The target is the stress-response A/B barrel domain-containing protein from Clostridia; the sequence shown may be one domain of it.

Target sequence: MTHHIIVKFLDTVSNKEELISQIDVLFSHATEIPGIQHVQTFSSCIDRANRYDLMIKMVFEPEILNVWDSSELHKKWKDDFGKYLAAKTIFDC

Starting nanobody, the first baseline, numbered sequentially along the chain like the target: QVQLQESGGGLVQAGGSLRLSCAASGRTSSIYPMGWFRQAPGTEREFVAAINWENGRTYYADSVKGRFTISIDKAKNTVYLQMNSLKPEDTAVYYCAANTVSIGVGNYRYWGQGTQVTVSS

The predicted pose of the binder on its target:
Amino acid sequence: MTHHIIVKFLDTVSNKEELISQIDVLFSHATEIPGIQHVQTFSSCIDRANRYDLMIKMVFEPEILNVWDSSELHKKWKDDFGKYLAAKTIFDC
Amino acid sequence: QVQLQESGGGLVQAGGSLRLSCAASGRTSSIYPMGWFRQAPGTEREFVAAINWENGRTYYADSVKGRFTISIDKAKNTVYLQMNSLKPEDTAVYYCAANTVSIGVGNYRYWGQGTQVTVSS
Repeated sequence: MTHHIIVKFLDTVSNKEELISQIDVLFSHATEIPGIQHVQTFSSCIDRANRYDLMIKMVFEPEILNVWDSSELHKKWKDDFGKYLAAKTIFDC
Repeated sequence: QVQLQESGGGLVQAGGSLRLSCAASGRTSSIYPMGWFRQAPGTEREFVAAINWENGRTYYADSVKGRFTISIDKAKNTVYLQMNSLKPEDTAVYYCAANTVSIGVGNYRYWGQGTQVTVSS
């Protein structure tokens, strides 16, 4: 399956590019978790209303979701970056 | 445990180009990300550009997109900033920064001493 984390940053974030660069570094380690096959980040490319800022795409089998949820990387994602998020949406396909 | 040394600053006329270098030494086996910041007198230090060493993705402040290019030479542990179409507002001390294990906005653990870039009109 493909797991998508889609986020919008708080308006108080002054430099979204710096923030995205650090998120990309964190998630570039996700393939070190057994069962996570691929990871890629996508910056929003259209500056208009009703757009989110970043999508994180990970490929893994559905049973790996619990491994991801309990991982050190997932904890760091929440602890270090959660405070910058105005919204977060998950889409699995 | 990581030392960063910038070079390549100087005086240039508006519209000109400069290339900055940042050499990393010491315990460099896990440097992610490396980037450039700048500070003009009386202002806060601001983000310029960063590169992810693992995947080569680059990130730029809006004020420099299309004019500046960040790149790396992994064999030399060196990051470059090619600055084209320079403007007087680019005048600042430019700092190289690196992070090995800390995650968070503005949370770079290692900083260079800075190199002056002056763009005359």

All structures and binding outcomes given here come from a structure prediction model, not from laboratory measurement.

## Design 1

This design makes the edits P33Y, Y59H and Y108T. Predicted binding is weaker, so the baseline stays as it is. In the baseline, the binder's Tyr59 (CDR2) lies against the target's Glu17, Ile20, Ser21 and Asp24 and hydrogen-bonds to Asp24. Pro33 (CDR1) rests on the target's Val25, while Tyr108 (CDR3) only grazes Glu18, Ser21 and Gln22. The edited binder has no dependable modelled placement, so its new contacts can't be read. Histidine's smaller ring may fill Tyr59's place less well, but three edits change together and none can be singled out.

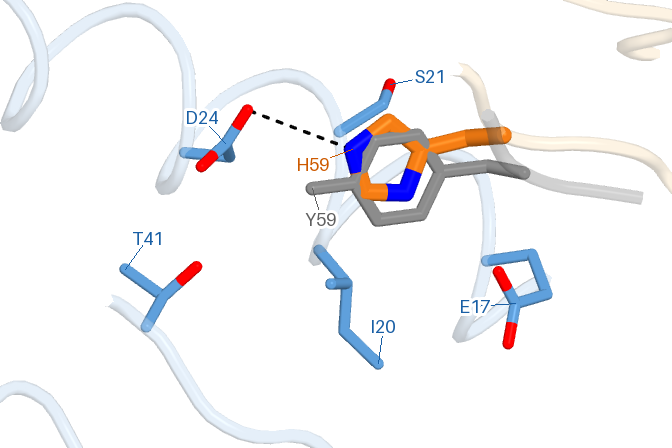
Close-up of Y59H, with the old side chain in gray, the new one in orange and the target's Glu17, Ile20, Ser21, Asp24 and Thr41 in blue. Throughout, dashed lines are the polar contacts of just the one model drawn; the text follows the consensus of the predictions, so the two can differ.

## Design 2

The same three positions change again, now as P33I, Y59V and Y108H. The modelled interface deteriorates, and the baseline is kept. Once more the model offers no placement firm enough to read new contacts from. At position 59, valine has no aromatic ring and no side-chain group that can hydrogen-bond to the target's Asp24, which plausibly contributes to the loss. The edits at 33 and 108 may contribute too.

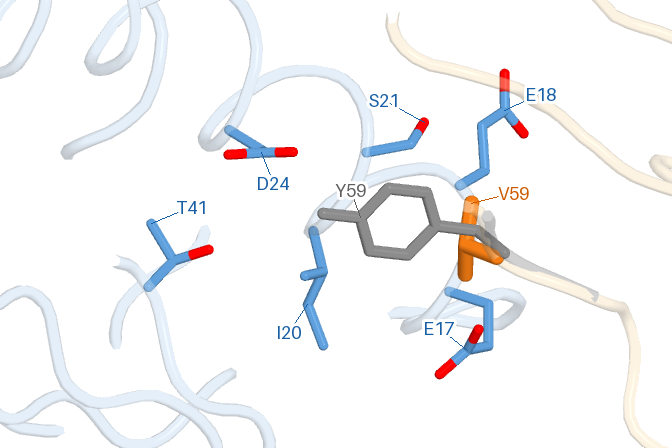
Close-up of Y59V laid onto the earlier design's pose, with the target's Glu17, Glu18, Ile20, Ser21, Asp24 and Thr41.

## Design 3

Here the edits are P33A and V105I. Together they are predicted to be damaging, and the baseline doesn't change. Pro33 sits against the target's Val25, and Val105, in CDR3, touches the target's Leu19 and Tyr84. Both replacements stay apolar, so polarity is not the issue. Size may be: alanine is smaller than proline, and isoleucine bulkier than valine. With the new pose uncertain, the model can't say which matters.

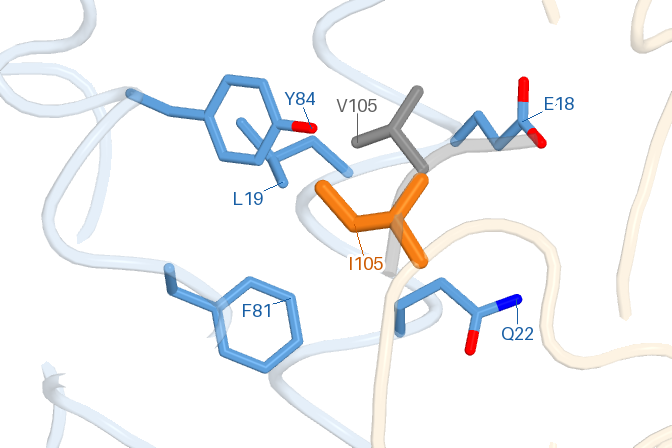
Close-up of V105I, with the target's Glu18, Leu19, Gln22, Phe81 and Tyr84.

## Design 4

This design combines R57P, I103T and V105I. Predicted affinity falls, leaving the baseline in place. The binder's Arg57 (CDR2) uses its side chain to hydrogen-bond to the backbone of the target's Thr41. Proline's side chain cannot do that, a likely part of the problem. Ile103 (CDR3) makes only marginal contact with the target's Asp80 at this stage, and the new pose is too uncertain to show what threonine does there.

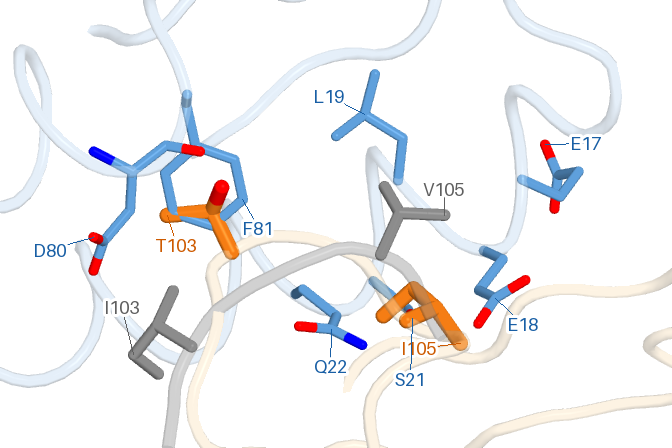
Close-up of V105I and I103T laid onto the earlier design's pose, with the target's Glu17, Glu18, Leu19, Ser21, Gln22, Asp80 and Phe81.

## Design 5

N52S and Y59R are the edits, both in CDR2. The pair is predicted to be damaging, and the baseline stands. Asn52 hydrogen-bonds to the target's Asp24 and touches Val25; Tyr59 meets Asp24 as well. Arginine brings a positive charge close to the acidic Glu17 and Asp24, yet that attraction apparently doesn't compensate for losing the tyrosine ring and shortening Asn52 to serine. No reliable new pose is available to test this.

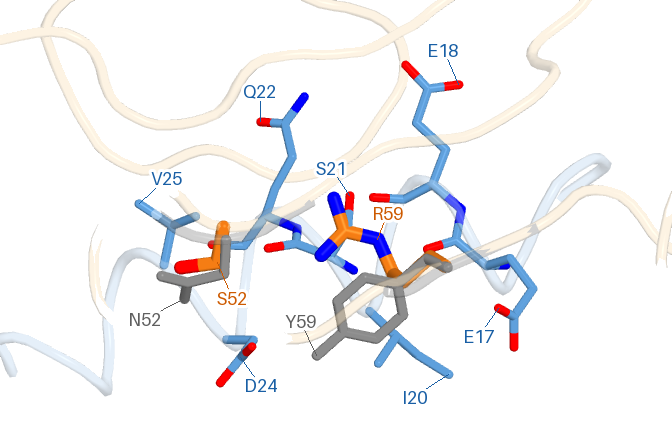
Close-up of Y59R and N52S laid onto the earlier design's pose, with the target's Glu17, Glu18, Ile20, Ser21, Gln22, Asp24 and Val25.

## Design 6

The edits are R57Y and Y108L. Predicted binding is weaker than the baseline's, so neither is carried forward. Tyrosine can still hydrogen-bond, but it is uncharged and more rigid than arginine, so it may not reproduce Arg57's bond to the target's Thr41. Leucine replaces a Tyr108 that makes only slight contact. The modelled placement is again unreliable, and the two effects can't be separated.

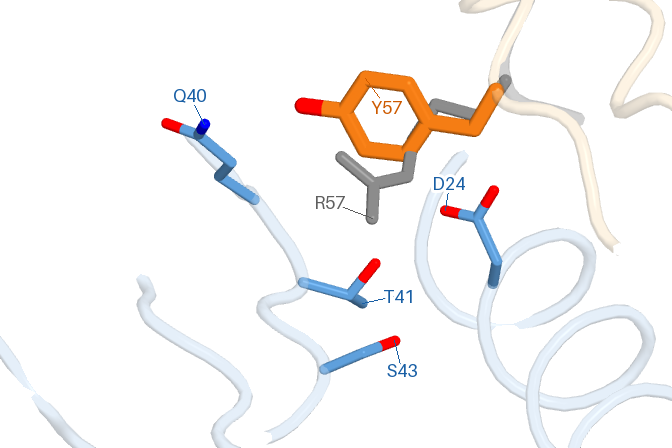
Close-up of R57Y laid onto the earlier design's pose, with the target's Asp24, Gln40, Thr41 and Ser43.

## Design 7

R57S, Y59R and G106E are introduced together. The modelled interface deteriorates, and the baseline remains. Gly106, in CDR3, hydrogen-bonds through its backbone to the target's Glu18. A glutamate there puts one negative charge near another, which may repel. Serine at 57 is also much shorter than arginine. With no trustworthy pose, the blame stays shared among the three.

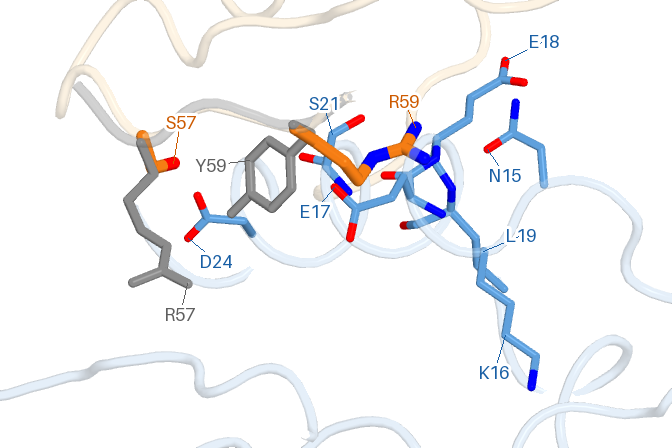
Close-up of Y59R and R57S laid onto the earlier design's pose, with the target's Asn15, Lys16, Glu17, Glu18, Leu19, Ser21 and Asp24.

## Design 8

A single edit, E54L, is made in CDR2. It is predicted to be advantageous, and the baseline now carries it. Glu54 makes only a faint contact with the target's Ser28, whereas Leu54 lies against both Ser28 and His29. The binder's Asn52 also gains a hydrogen bond to Ser28. An uncharged, apolar side chain probably suits close contact here better than a charged one, and with no other edit present, the gain belongs to E54L.

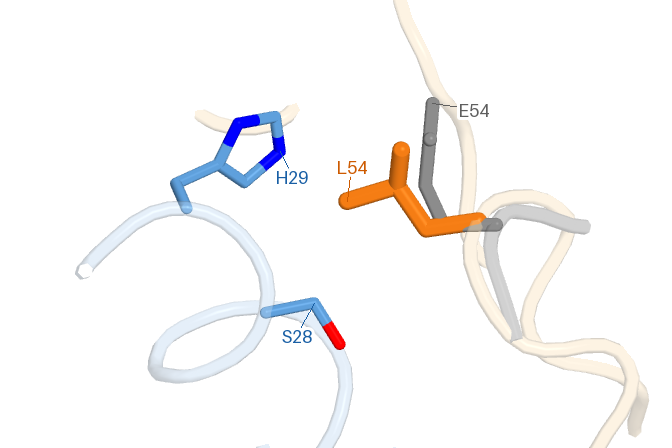
Close-up of E54L, with the target's Ser28 and His29.

## Design 9

The edits are R57K in CDR2 and R109D in CDR3. Predicted affinity rises, and both join the baseline. Lys57 keeps what Arg57 has: hydrogen bonds to the backbone and side chain of the target's Thr41. Position 109 has no steady contact with the target before or after. The contacts therefore don't explain the gain, though they do show that lysine can fill arginine's role.

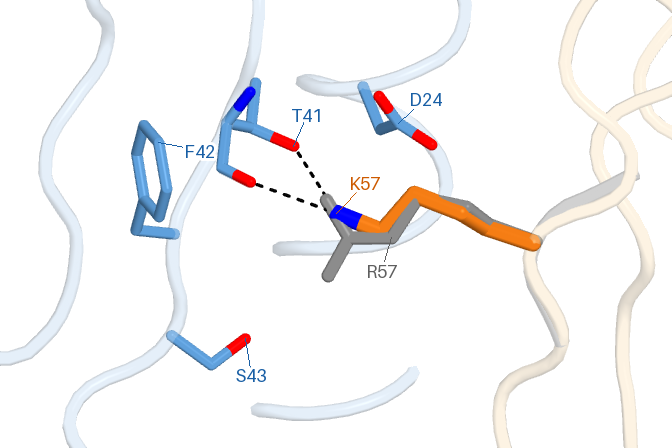
Close-up of R57K, with the target's Asp24, Thr41, Phe42 and Ser43.

## Design 10

Three CDR3 edits come together: V101Y, V105H and G106L. Predicted binding is stronger, and the baseline takes on all three. The binder shifts its pose. Val101, which merely brushes the target's Lys76, becomes a tyrosine that touches Val25 and hydrogen-bonds through its backbone to His29. Leu106 gives up glycine's backbone bond to Glu18 but covers Leu26, Lys76 and Phe81. His105 loses Val105's contacts, including those with Leu19 and Tyr84. Elsewhere, the binder's Lys65 gains a salt bridge with Glu17, and Ile103 reaches His29 and Glu72. The added apolar and aromatic surface likely helps, but the credit is shared.

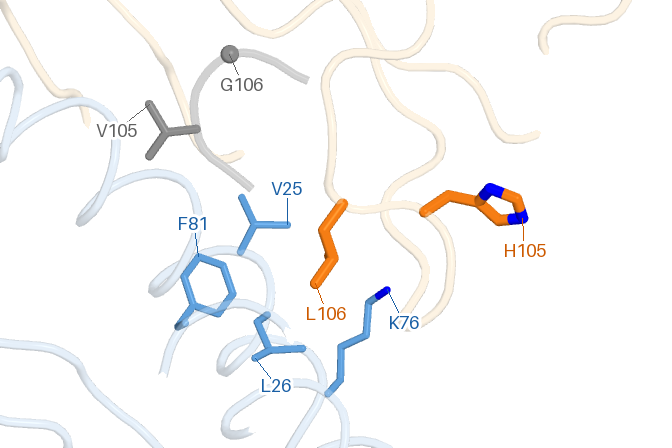
Close-up of G106L and V105H, the old binder laid onto the new pose, with the target's Val25, Leu26, Lys76 and Phe81.

## Design 11

This design pairs N55S with Y108R. Predicted affinity falls by a large margin, and the baseline is retained. Asn55 (CDR2) hydrogen-bonds to the target's Asp24; the shorter Ser55 makes only slight contact. Arg108 does form a salt bridge with Glu18, as opposite charges allow. Meanwhile, Tyr101 loses its contacts with Val25 and His29, and Ile103 leaves His29. The new charge pair seemingly cannot offset these losses.

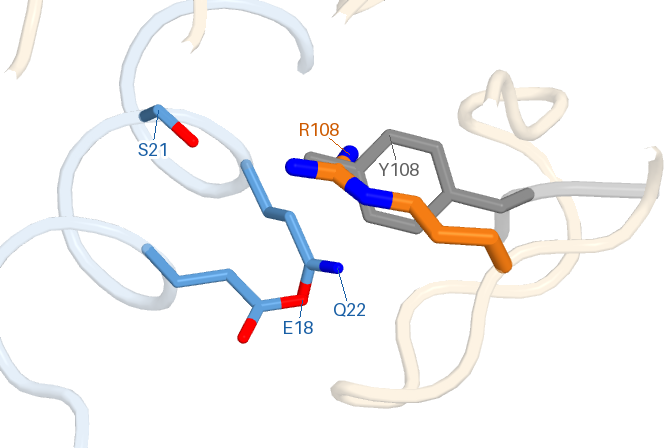
Close-up of Y108R, with the target's Glu18, Ser21 and Gln22.

## Design 12

L106S is tried alone. The modelled interface deteriorates, so leucine stays in the baseline. Ser106 gains a hydrogen bond to the target's Asp80 and still touches Phe81, but Leu106's contacts with Leu26 and Lys76 disappear. The binder's Lys65 also loses its salt bridge with Glu17. A small polar side chain probably covers this partly apolar patch too poorly for one new hydrogen bond to make up the difference.

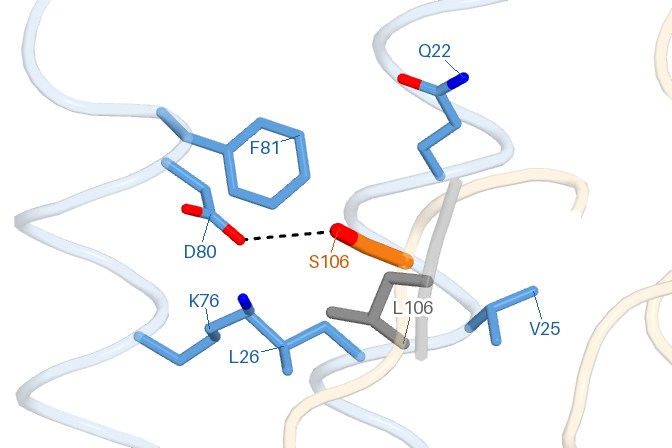
Close-up of L106S, with the target's Gln22, Val25, Leu26, Lys76, Asp80 and Phe81.

## Design 13

Y32D, in CDR1, now accompanies L106S. The combination is predicted to be damaging, and the baseline is unchanged. Tyr32 has no steady contact, while Asp32 touches the target's Val25 and hydrogen-bonds to His29. Pro33 also returns to Val25. Against that, Ser106 only skims Gln22 and Asp80, and both Tyr101 and Ile103 lose contacts with His29. Since L106S is unfavorable alone, the serine is a reasonable suspect.

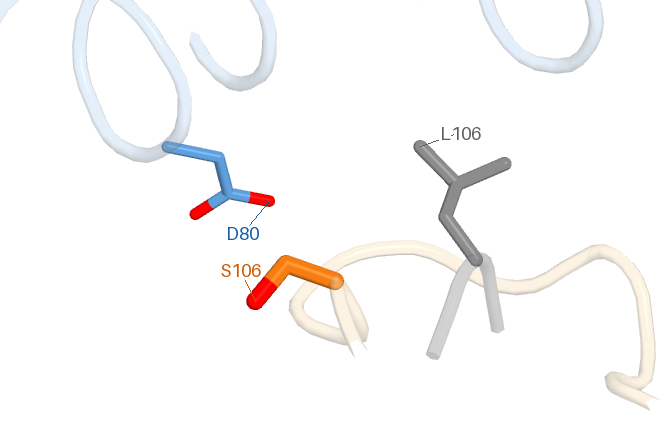
Close-up of L106S, the old binder laid onto the new pose, with the target's Asp80.

## Design 14

P33A, I103N and L106S are combined. Predicted binding is far weaker, and the baseline holds. Ile103 now lies against the target's His29, Glu72, Leu73 and Lys76; Asn103 has no steady contact at all. Ser106 keeps Phe81 and meets Gln22, but Tyr101 loses Val25 and His29. Ala33 makes only slight contact with Val25. Replacing apolar bulk with small or polar groups at two CDR3 positions likely loosens this side of the interface.

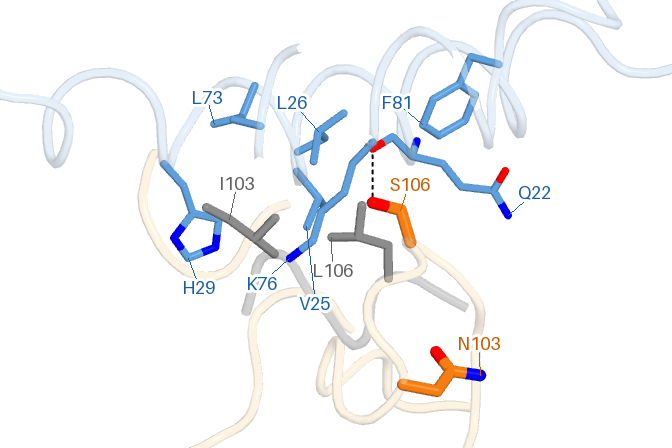
Close-up of L106S and I103N, with the target's Gln22, Val25, Leu26, His29, Leu73, Lys76 and Phe81.

## Design 15

The edits are Y32D and N107G, with Leu106 intact. Together they are predicted to be advantageous, and the baseline adopts both. Asp32 again touches the target's Val25 and hydrogen-bonds to His29, while Gly107 forms a backbone hydrogen bond to Gln22 that Asn107 lacks. Pro33 regains Val25. Some contacts with His29, from Tyr101 and Ile103, are lost. The new polar contacts may outweigh them, but the pair isn't tested separately.

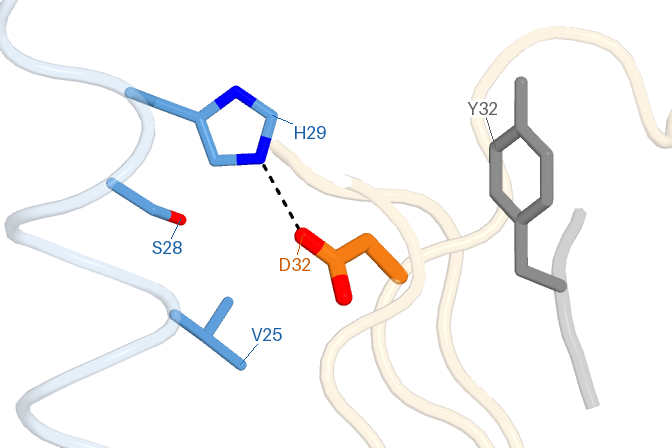
Close-up of Y32D, the old binder laid onto the new pose, with the target's Val25, Ser28 and His29.

## Design 16

D32N, P33L and Y108L are made together. Predicted affinity falls, and the baseline keeps its own residues. Asn32 holds the same contacts as Asp32, with the target's Val25 and His29, and Leu33 even adds Ser21. Leu108 makes only slight contact with Glu18. The visible cost lies elsewhere: the binder's Lys65 loses its salt bridge with Glu17, and Asn52 loses its bond to the backbone of Asp24. Losing that charge pair may matter, though no single edit can be blamed.

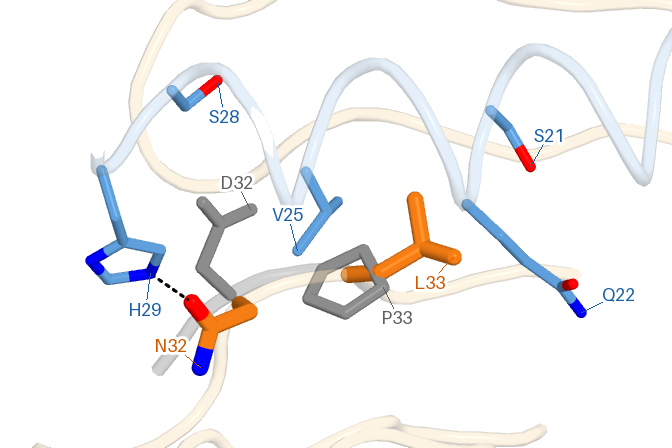
Close-up of D32N and P33L, with the target's Ser21, Gln22, Val25, Ser28 and His29.

## Design 17

The edits are T100V and L106S, both in CDR3. Predicted binding is weaker, and the baseline is not replaced. Position 100 has no steady contact either way. Ser106 just grazes the target's Gln22, Asp80 and Phe81, where Leu106 lies firmly against Lys76 and Phe81. Gly104 gains a backbone hydrogen bond to Lys76, but Ile103 loses its contact there. The pattern again fits a serine too small for this patch.

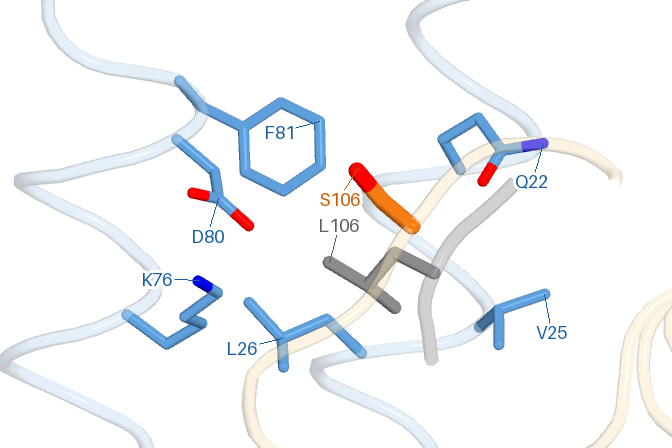
Close-up of L106S, with the target's Gln22, Val25, Leu26, Lys76, Asp80 and Phe81.

## The final design

The best design overall is the one from Design 15, carrying Y32D, E54L, R57K, V101Y, V105H, G106L, N107G and R109D. Its predicted binding is far stronger than the starting nanobody's.

Final sequence: QVQLQESGGGLVQAGGSLRLSCAASGRTSSIDPMGWFRQAPGTEREFVAAINWLNGKTYYADSVKGRFTISIDKAKNTVYLQMNSLKPEDTAVYYCAANTYSIGHLGYDYWGQGTQVTVSS

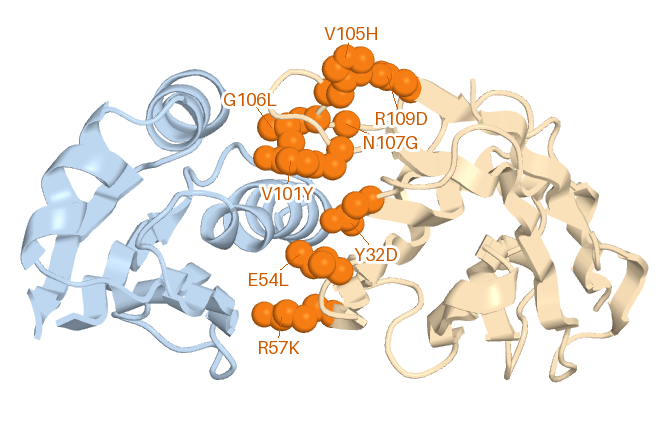
The whole final complex, with the target in pale blue, the binder in pale orange and the side chains that differ from the start as orange spheres.

## What this target wants from a binder

The predictions favor a CDR2 that pairs polar groups with one aromatic anchor. Tyr59 meets the target's Glu17, Ile20, Ser21 and Asp24, and every design replacing it with histidine, valine or arginine fares worse, though always alongside other edits. Asn52 and Asn55 are best kept for their hydrogen bonds to Asp24. Position 57 favors a long, positively charged side chain that reaches Thr41: lysine works, while designs with proline, tyrosine or serine do not. Leucine at 54 is the clearest single gain.

In CDR3, the predictions favor apolar bulk at 103 and 106, facing Glu72, Leu73, Lys76 and Phe81. Serine at 106 is the best-supported thing to avoid, being unfavorable alone and in every combination. Tyrosine at 101 and glycine at 107 look helpful, but each arrives with other edits.

In CDR1, proline at 33 is the safer choice, and aspartate at 32 appears useful beside His29. In the framework, Lys65 suits the acidic Glu17. Adding a charge pair, as arginine at 108 does, is not predicted to rescue a design that loses contacts elsewhere.